# Side-chain substitutions in a minibinder for a carrier domain-containing protein

The target is a carrier domain-containing protein from Burkholderiales.

Target sequence: MKSAILKAVEIDARSHEDILDWMTGYLAARLRTDSGSIDVNKQFIEYGLDSADAMRMVGDLEDYLGFELSPSLPYQYPTIDALAQALADLSANR

Starting binder sequence: SEKKLEKAAEKLLPQALYVIENLAGEPDSVLEKAAEKFLMKNPDWKEIFKSDAFTKLLNSVKKKLKELGASKEDISAFAVFVFVAYKVVMAEQ

In silico complex, binder last:
Amino acid sequence: MKSAILKAVEIDARSHEDILDWMTGYLAARLRTDSGSIDVNKQFIEYGLDSADAMRMVGDLEDYLGFELSPSLPYQYPTIDALAQALADLSANR
Amino acid sequence: SEKKLEKAAEKLLPQALYVIENLAGEPDSVLEKAAEKFLMKNPDWKEIFKSDAFTKLLNSVKKKLKELGASKEDISAFAVFVFVAYKVVMAEQ
């Protein structure tokens, strides 16, 4: 059985792996494919995501993470792996 | 300075409302031209976009939009414009 302490620790921060899994599932749904086919090192622009797609993803990431994000992030971190790592760092430093 | 950031914030809210009302759903090419015109009229924004004040300012405007009753879609339209403007600024470097 999970303890209240372990549950509280899991809520406090999102790991790189958790965010990576979320983002691969998000992009897979957008592209109508499965998560296993997503290359986390491929740039968002190479998937054909326009600025509206990127900002929709940022908004949904804010809902998932529970804090506000800069709209510049997909430019600064243009792959799922890079962006997920940056978001994990931000989440851990809240 | 903090006063310069406040003036930029006061200028940005009307631009955000304009974007929501007039530019929502437009393609990147249209948004790029609108962003270029905005940046020409508001050159202080170029320095703000490159600074660590950028995130705080945008979050403040997003919060004000939510308080005025803006939908998630409206706030997204503003974020799209800002993202395009950011890319224009960074492409000039």
């Amino acid at each position: 059985m999970k303890s209240a302490i372990l549950k509280a620790v899991e809520i406090d921060a999102r790991s790189h792996e958790d965010i990576l899994d979320w983002m691969t599932g998000y992009l897979a749904a957008r592209l109508r494919t499965d998560s296993g086919s997503i290359d986390v090192n491929k740039q968002f622009i190479e998937y054909g995501l326009d600025s509206a797609d990127a900002m929709r993803m940022v908004g949904d990431l804010e809902d998932y993470l529970g804090f506000e994000l800069s709209p510049s992030l997909p430019y600064q971190y243009p792959t799922i792996d890079a962006l997920a790592q940056a978001l994990a760092d931000l989440s851990a430093n809240r | 300075s903090e006063k310069k950031l406040e003036k930029a914030a006061e200028k940005l809210l009307p631009q955000a409302l304009y974007v929501i009302e007039n530019l929502a759903g437009e393609p990147d090419s249209v948004l790029e031209k609108a962003a270029e015109k905005f940046l020409m009229k508001n050159p202080d924004w170029k320095e703000i976009f490159k600074s660590d004040a950028f995130t705080k300012l945008l979050n403040s405007v997003k919060k004000k939009l939510k308080e005025l009753g803006a939908s998630k879609e409206d706030i997204s339209a503003f974020a799209v414009f800002v993202f395009v403007a950011y890319k224009v600024v960074m492409a000039e470097q």

All structures and binding outcomes here are computed predictions, with no experiment behind them.

1. If the binder is changed from K to W at position 72, is it predicted to lose grip on the target? Yes, its modelled grip loosens greatly. In the starting design, K72 on binder helix 5 forms a salt bridge with target D63, whereas the variant cannot be placed reliably on the target. Lost charge or added bulk could be responsible. The starting design remains the parent, the best design so far and the basis for the next trial.

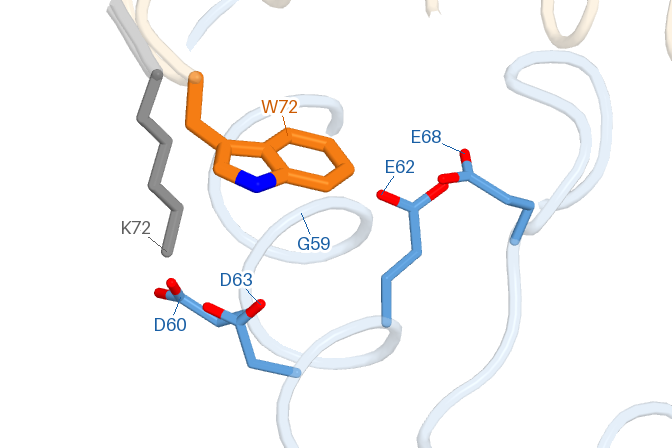
K to W at position 72, laid onto the parent's pose, with the old side chain gray, the new one orange and target G59, D60, E62, D63 and E68 blue. Here and below, any dashes link polar atoms that lie close in one sampled model; the description keeps to bonds found in a majority of the models.

2. Does N to F at position 59 strengthen or weaken the predicted complex? It strengthens it. N59, on binder helix 4, only grazes target loop residues E68 and L69, while the phenylalanine rests against both. A hydrophobic side chain probably covers the leucine and the nonpolar stem of the glutamate better than a small amide can. This variant becomes the parent.

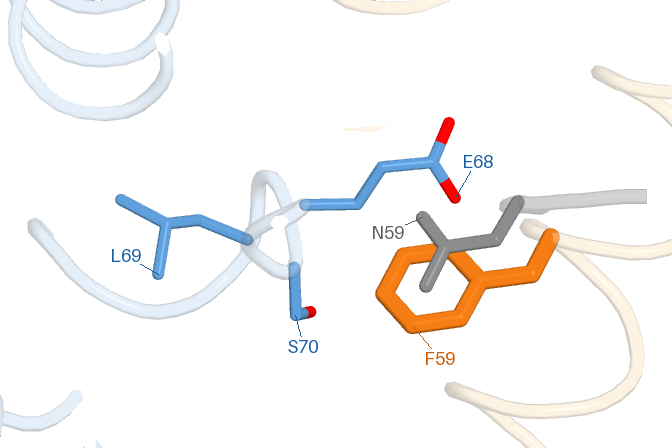
N to F at position 59, with target E68, L69 and S70.

3. Does F to V at position 83 improve predicted recognition of the target? No, recognition worsens sharply. From helix 5, the binder's F83 nestles among target S51, A54, M55, P71, P74 and Y75. With valine, no dependable binding arrangement emerges. Valine is hydrophobic too, but it is probably too short to span this largely nonpolar patch, and the parent keeps F83.

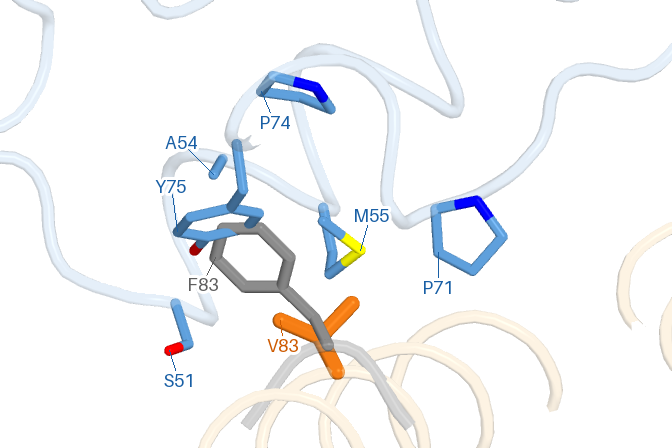
F to V at position 83, with target S51, A54, M55, P71, P74 and Y75.

4. Would you expect F to Q at position 83 to destabilise the complex? Yes, it is predicted to be severely destabilised. The ring that lies against target M55, P74, Y75 and their neighbours is gone, and the binder's placement again becomes uncertain. Glutamine reaches farther than valine, but a flexible chain with a polar tip seems a poor replacement for a broad hydrophobic face. The parent is unchanged.

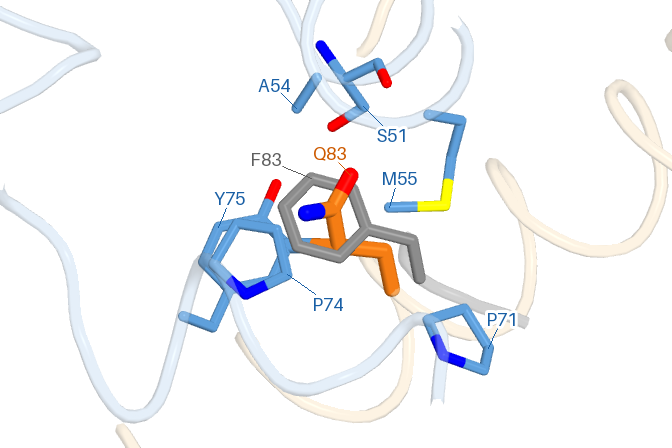
F to Q at position 83, with target S51, A54, M55, P71, P74 and Y75.

5. Should K to N at position 62 be considered a downgrade from the parent? Yes, a large one in predicted binding. K62, on binder helix 4, forms salt bridges with target E62 and E68 and lies along the latter. Asparagine merely brushes E68, and binder F54 also loses contact with target S72. These acidic residues appear to call for a long, positively charged partner, so K62 stays.

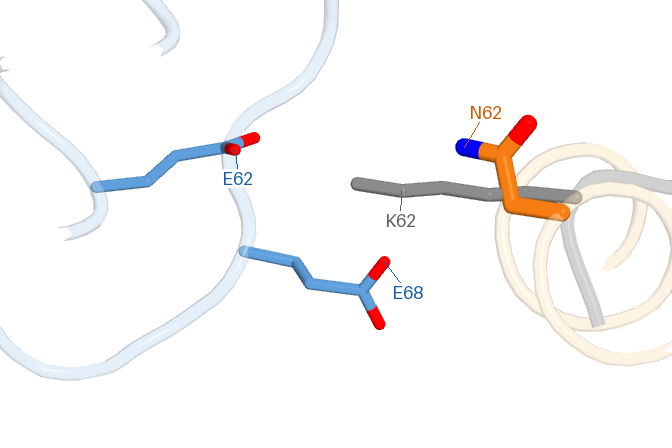
K to N at position 62, with target E62 and E68.

6. Is V to Q at position 80 predicted to improve on the parent? No, it is a step backward. V80, on binder helix 5, sits against target S51, A52 and M55. Glutamine adds a hydrogen bond to S51 but gives up M55. Meanwhile, binder F83 parts from target A54, and binder K87 loses its own hydrogen bond to S51. The longer side chain may disturb the local fit by more than its new bond repays. V80 is retained.

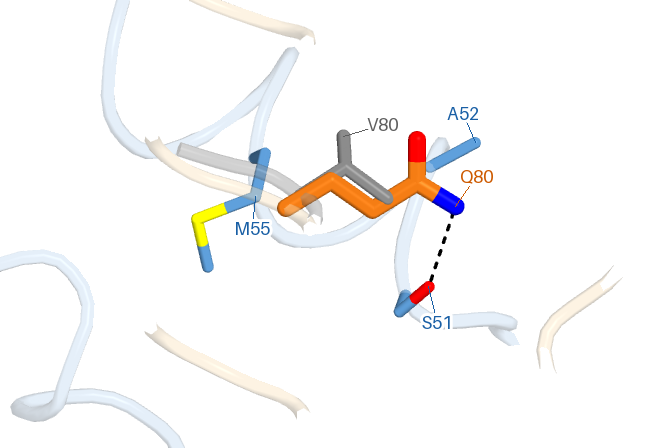
V to Q at position 80, with target S51, A52 and M55.

7. With V to S at position 80, would the binder lose grip on the target? No, its predicted grip stays about the same. Serine touches only target S51, and binder F54, F83 and Y86 lose contact with target S72, A54 and Q76, respectively. Binder K72 gains a salt bridge with target D60, while binder D28 comes near the like-charged target D50. These shifts do not clearly explain the even result, though position 80 may simply tolerate a small residue. The parent keeps valine.

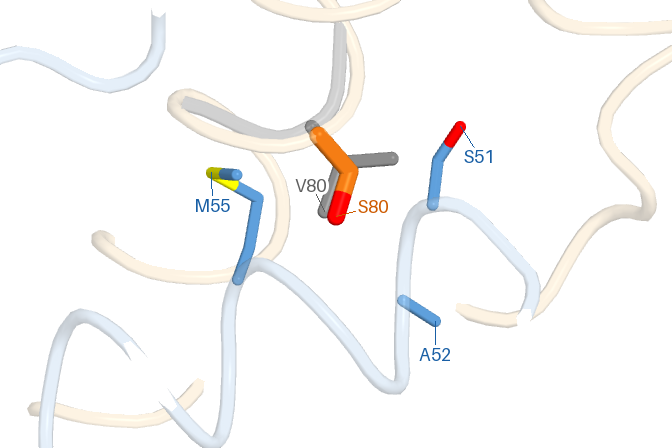
V to S at position 80, with target S51, A52 and M55.

8. Does L to Y at position 58 strengthen or weaken the modelled complex? It strengthens it greatly. Both side chains reach from binder helix 4 to target P71. With tyrosine present, binder F54 also meets P71, although binder Y86 loses a packing contact with target Q76. Aromatic rings often stack well against proline, so enclosing P71 with Y58 and F54 is a plausible source of the gain. The new parent carries Y58 and F59.

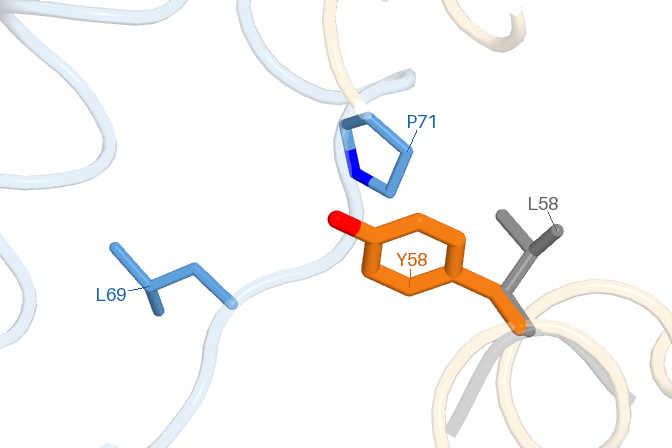
L to Y at position 58, with target L69 and P71.

9. Does F to M at position 83 confer better recognition of the target? No, predicted recognition worsens. Methionine preserves the contacts with target S51, A54, M55 and P74 and adds P71, but it no longer reaches Y75. Binder Y86 regains its packing against target Q76. A long hydrophobic chain seems to do part of the ring's job, which would explain why it costs less than valine or glutamine. The substitution is not kept.

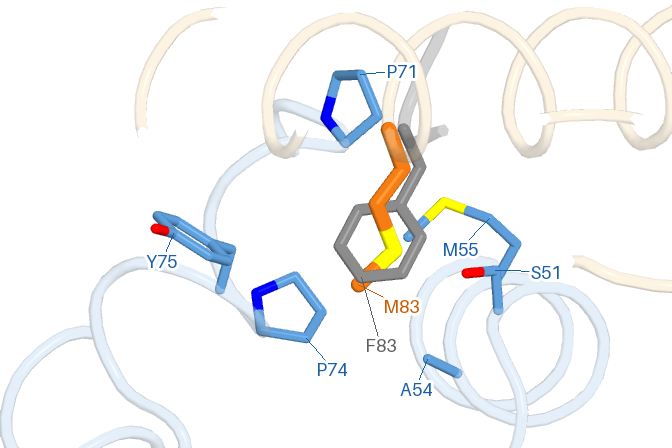
F to M at position 83, with target S51, A54, M55, P71, P74 and Y75.

10. Would you expect M to K at position 90 to destabilise the complex? No, computed stability is about the same. Either residue, near the end of binder helix 5, leans on target Y75, presumably because lysine's hydrocarbon stem can stand in for methionine. A contact between binder V82 and target P71 disappears at no evident cost. With nothing gained, the parent keeps M90.

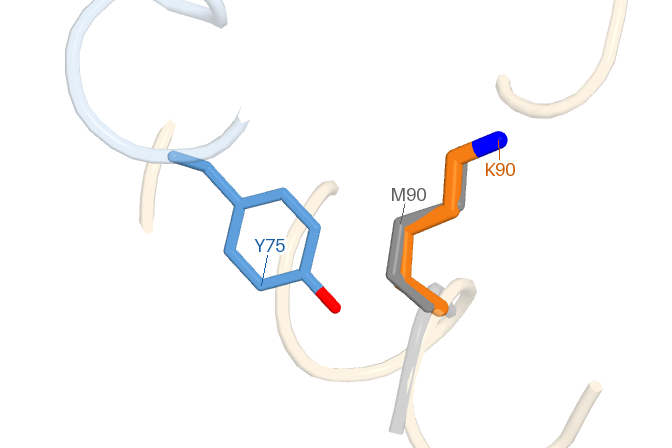
M to K at position 90, with target Y75.

11. Does F to I at position 83 count as a downgrade from the parent? Yes, predicted binding is far poorer. Isoleucine holds on to target M55 and Y75 and picks up S72, but loses S51, A54 and P74. Binder V82 also separates from target P71. Like valine, isoleucine branches close to the backbone, and that compact shape probably cannot cover the surface the ring does. F83 stays.

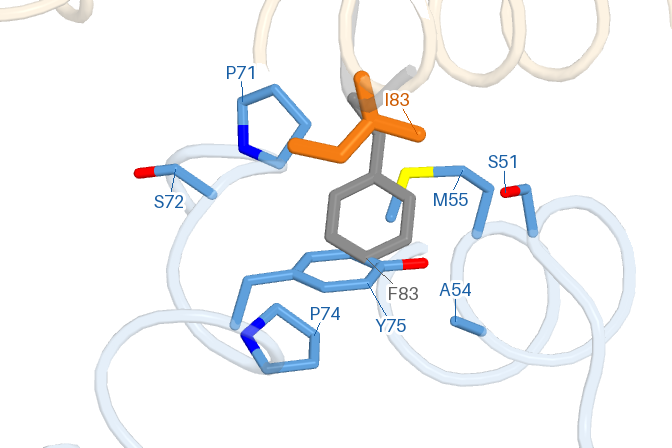
F to I at position 83, with target S51, A54, M55, P71, S72, P74 and Y75.

12. Is the variant with S to F at position 76 predicted to bind better than the parent? Yes, it is an improvement. S76, on binder helix 5, has no consistent contact with the target, whereas phenylalanine reaches A52, M55 and R56 on a target helix. It likely buries nonpolar surface, including the arginine's stem, that serine leaves uncovered. F76 joins Y58 and F59 in the parent.

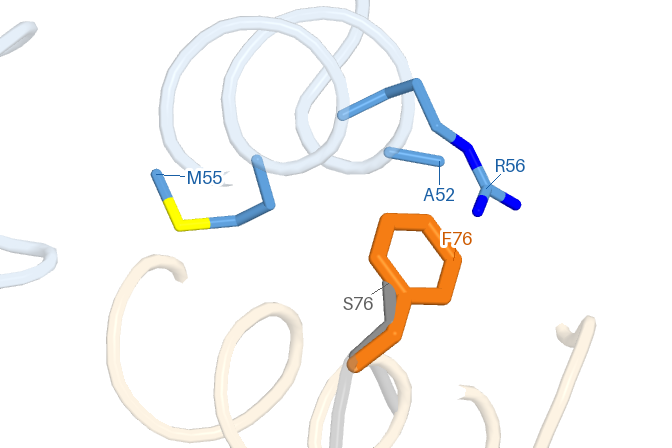
S to F at position 76, with target A52, M55 and R56.

13. If the binder carries F to V at position 54, is its grip expected to loosen? Yes, and by a wide margin. F54, on binder helix 4, lies against target loop residues P71 and S72, and the valine variant has no well-defined position on the target. The smaller side chain probably leaves a gap against this loop, and it might also weaken the binder's own packing. The parent retains F54.

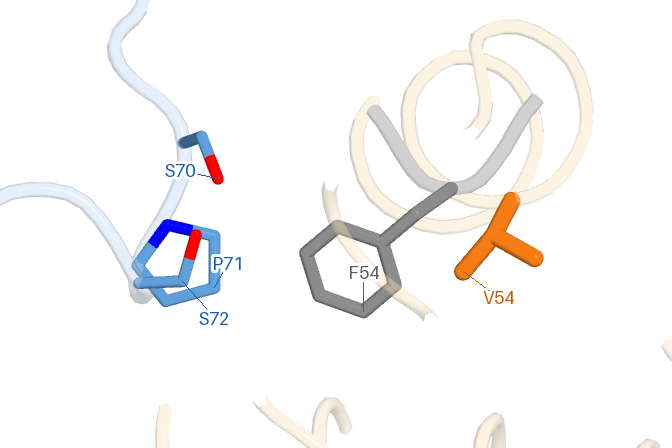
F to V at position 54, with target S70, P71 and S72.

14. Does F to L at position 76 strengthen or weaken the predicted complex? It does neither to any clear degree. Leucine keeps the contacts with target M55 and R56 and lets go of A52. This suggests that a sizeable hydrophobic side chain is enough here, with or without a ring. The parent continues with F76.

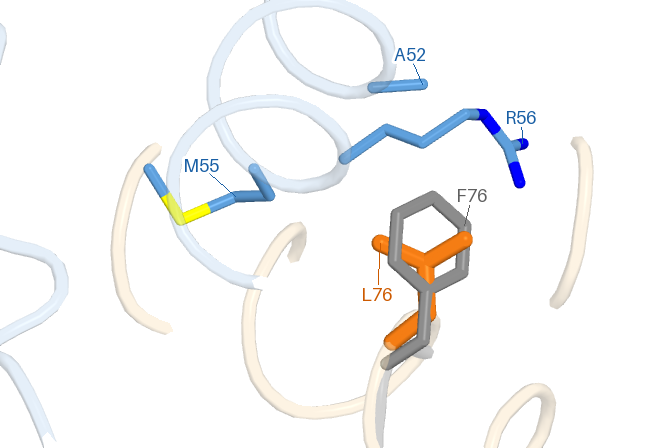
F to L at position 76, with target A52, M55 and R56.

15. Does V to Y at position 80 improve recognition of the target? No, modelled recognition worsens. Tyrosine still meets target S51 and A52 but loses M55. Binder D28 loses its packing against target S51 and its hydrogen bond to that residue's backbone, and escaping the like charge of target D50 does not make up the difference. As with glutamine, a larger residue seems to crowd the region around S51. V80 stays.

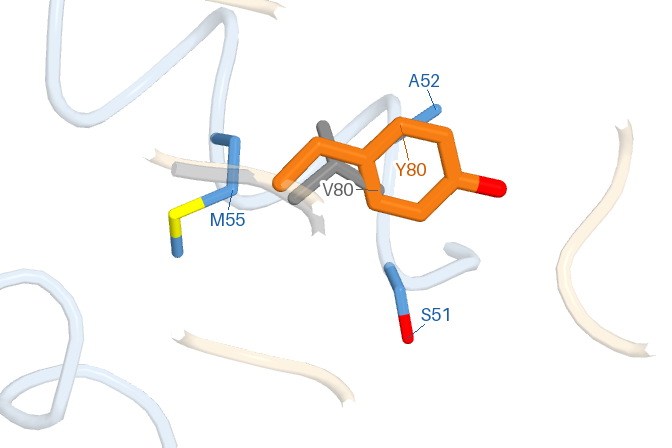
V to Y at position 80, with target S51, A52 and M55.

16. Would you expect E to K at position 26 to make the complex less stable? No, predicted stability is essentially unchanged. Position 26 lies in a binder loop, and neither side chain makes lasting contact with the target. That probably explains why even a charge reversal matters so little. The parent keeps E26.

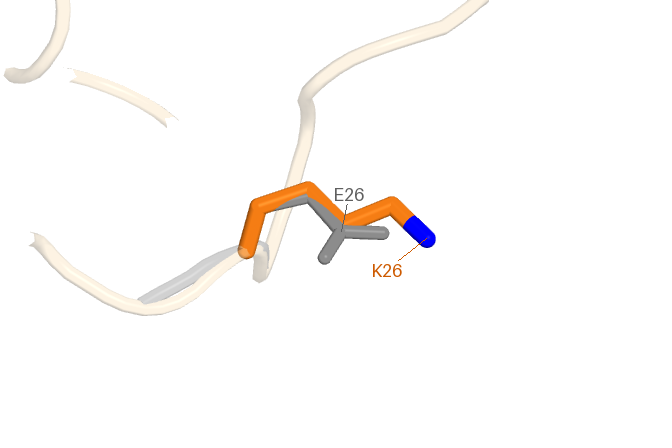
E to K at position 26, with no target residue near enough to be drawn.

17. Should F to L at position 59 be regarded as a downgrade from the parent? No, it is predicted to be a lateral move. The binder's F59 covers target E68, L69 and S70, while leucine contacts only E68. Given the poorer showing of asparagine, hydrophobic contact with E68 may be what counts most at this position. F59 is retained.

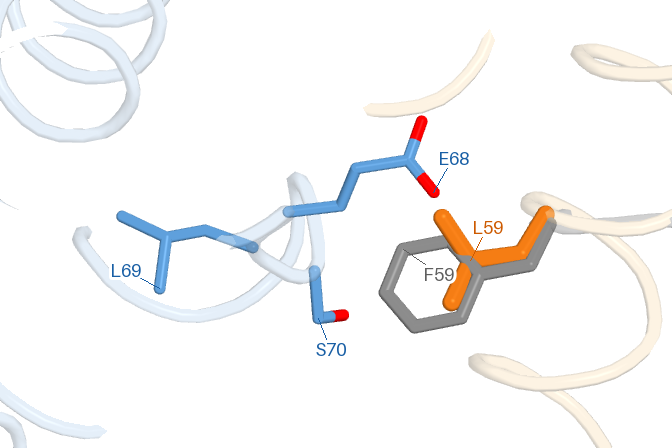
F to L at position 59, with target E68, L69 and S70.

18. Is Y to R at position 58 predicted to be an improvement on the parent? No, it is a long step backward. The binder's Y58 rests against target P71, and with arginine no trustworthy bound arrangement is found. Although the target's acidic E62 and E68 are in the vicinity, a flexible, charged side chain apparently cannot replace nonpolar packing against the proline. Y58 stays.

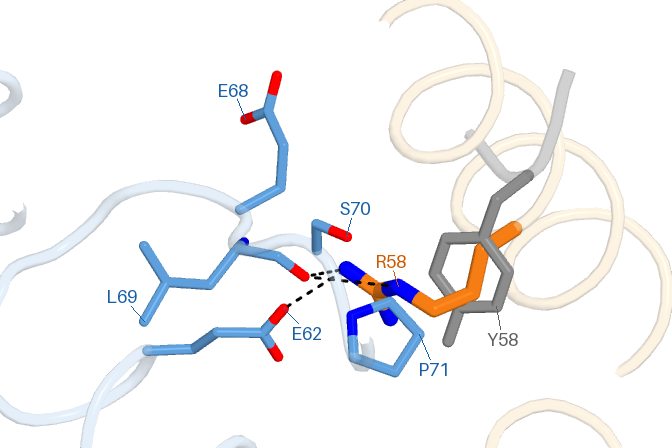
Y to R at position 58, with target E62, E68, L69, S70 and P71.

The best design overall combines L to Y at position 58, N to F at position 59 and S to F at position 76. Its predicted binding is far better than that of the starting design, and its interface is modelled with confidence.

Final binder sequence: SEKKLEKAAEKLLPQALYVIENLAGEPDSVLEKAAEKFLMKNPDWKEIFKSDAFTKLYFSVKKKLKELGASKEDIFAFAVFVFVAYKVVMAEQ

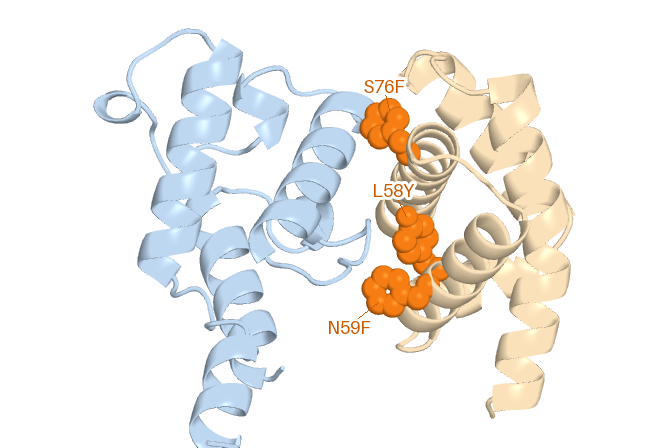
The whole final complex, with the target pale blue, the binder pale orange and the side chains that differ from the start shown as orange spheres.

Against this target, the predictions favor a largely hydrophobic face on binder helices 4 and 5, anchored by aromatic rings. Binder F83 spans target S51, A54, M55, P74 and Y75, and no replacement tried matches it. Binder F54 and Y58 together cover target P71. Binder positions 59 and 76 favor substantial hydrophobic side chains, with leucine serving about as well as phenylalanine against target E68 and against target M55 and R56, respectively.

Among polar contacts, the predictions favor lysine at binder position 62, facing target E62 and E68. Binder D28 and K87 hydrogen-bond to target S51, and binder T55 to target S70, though no trial substitutes them. Binder position 80 does best with a small residue such as valine or serine, while position 90 accepts methionine or lysine.

The predictions argue against branched aliphatic or polar residues at binder position 83, valine at 54, arginine at 58, a short neutral residue at 62 and large side chains at 80. They also disfavor tryptophan at 72, even though K72 is not among the final design's steady contacts. Added bulk appears to pay where there is target surface left to cover, and to cost where the fit is already close.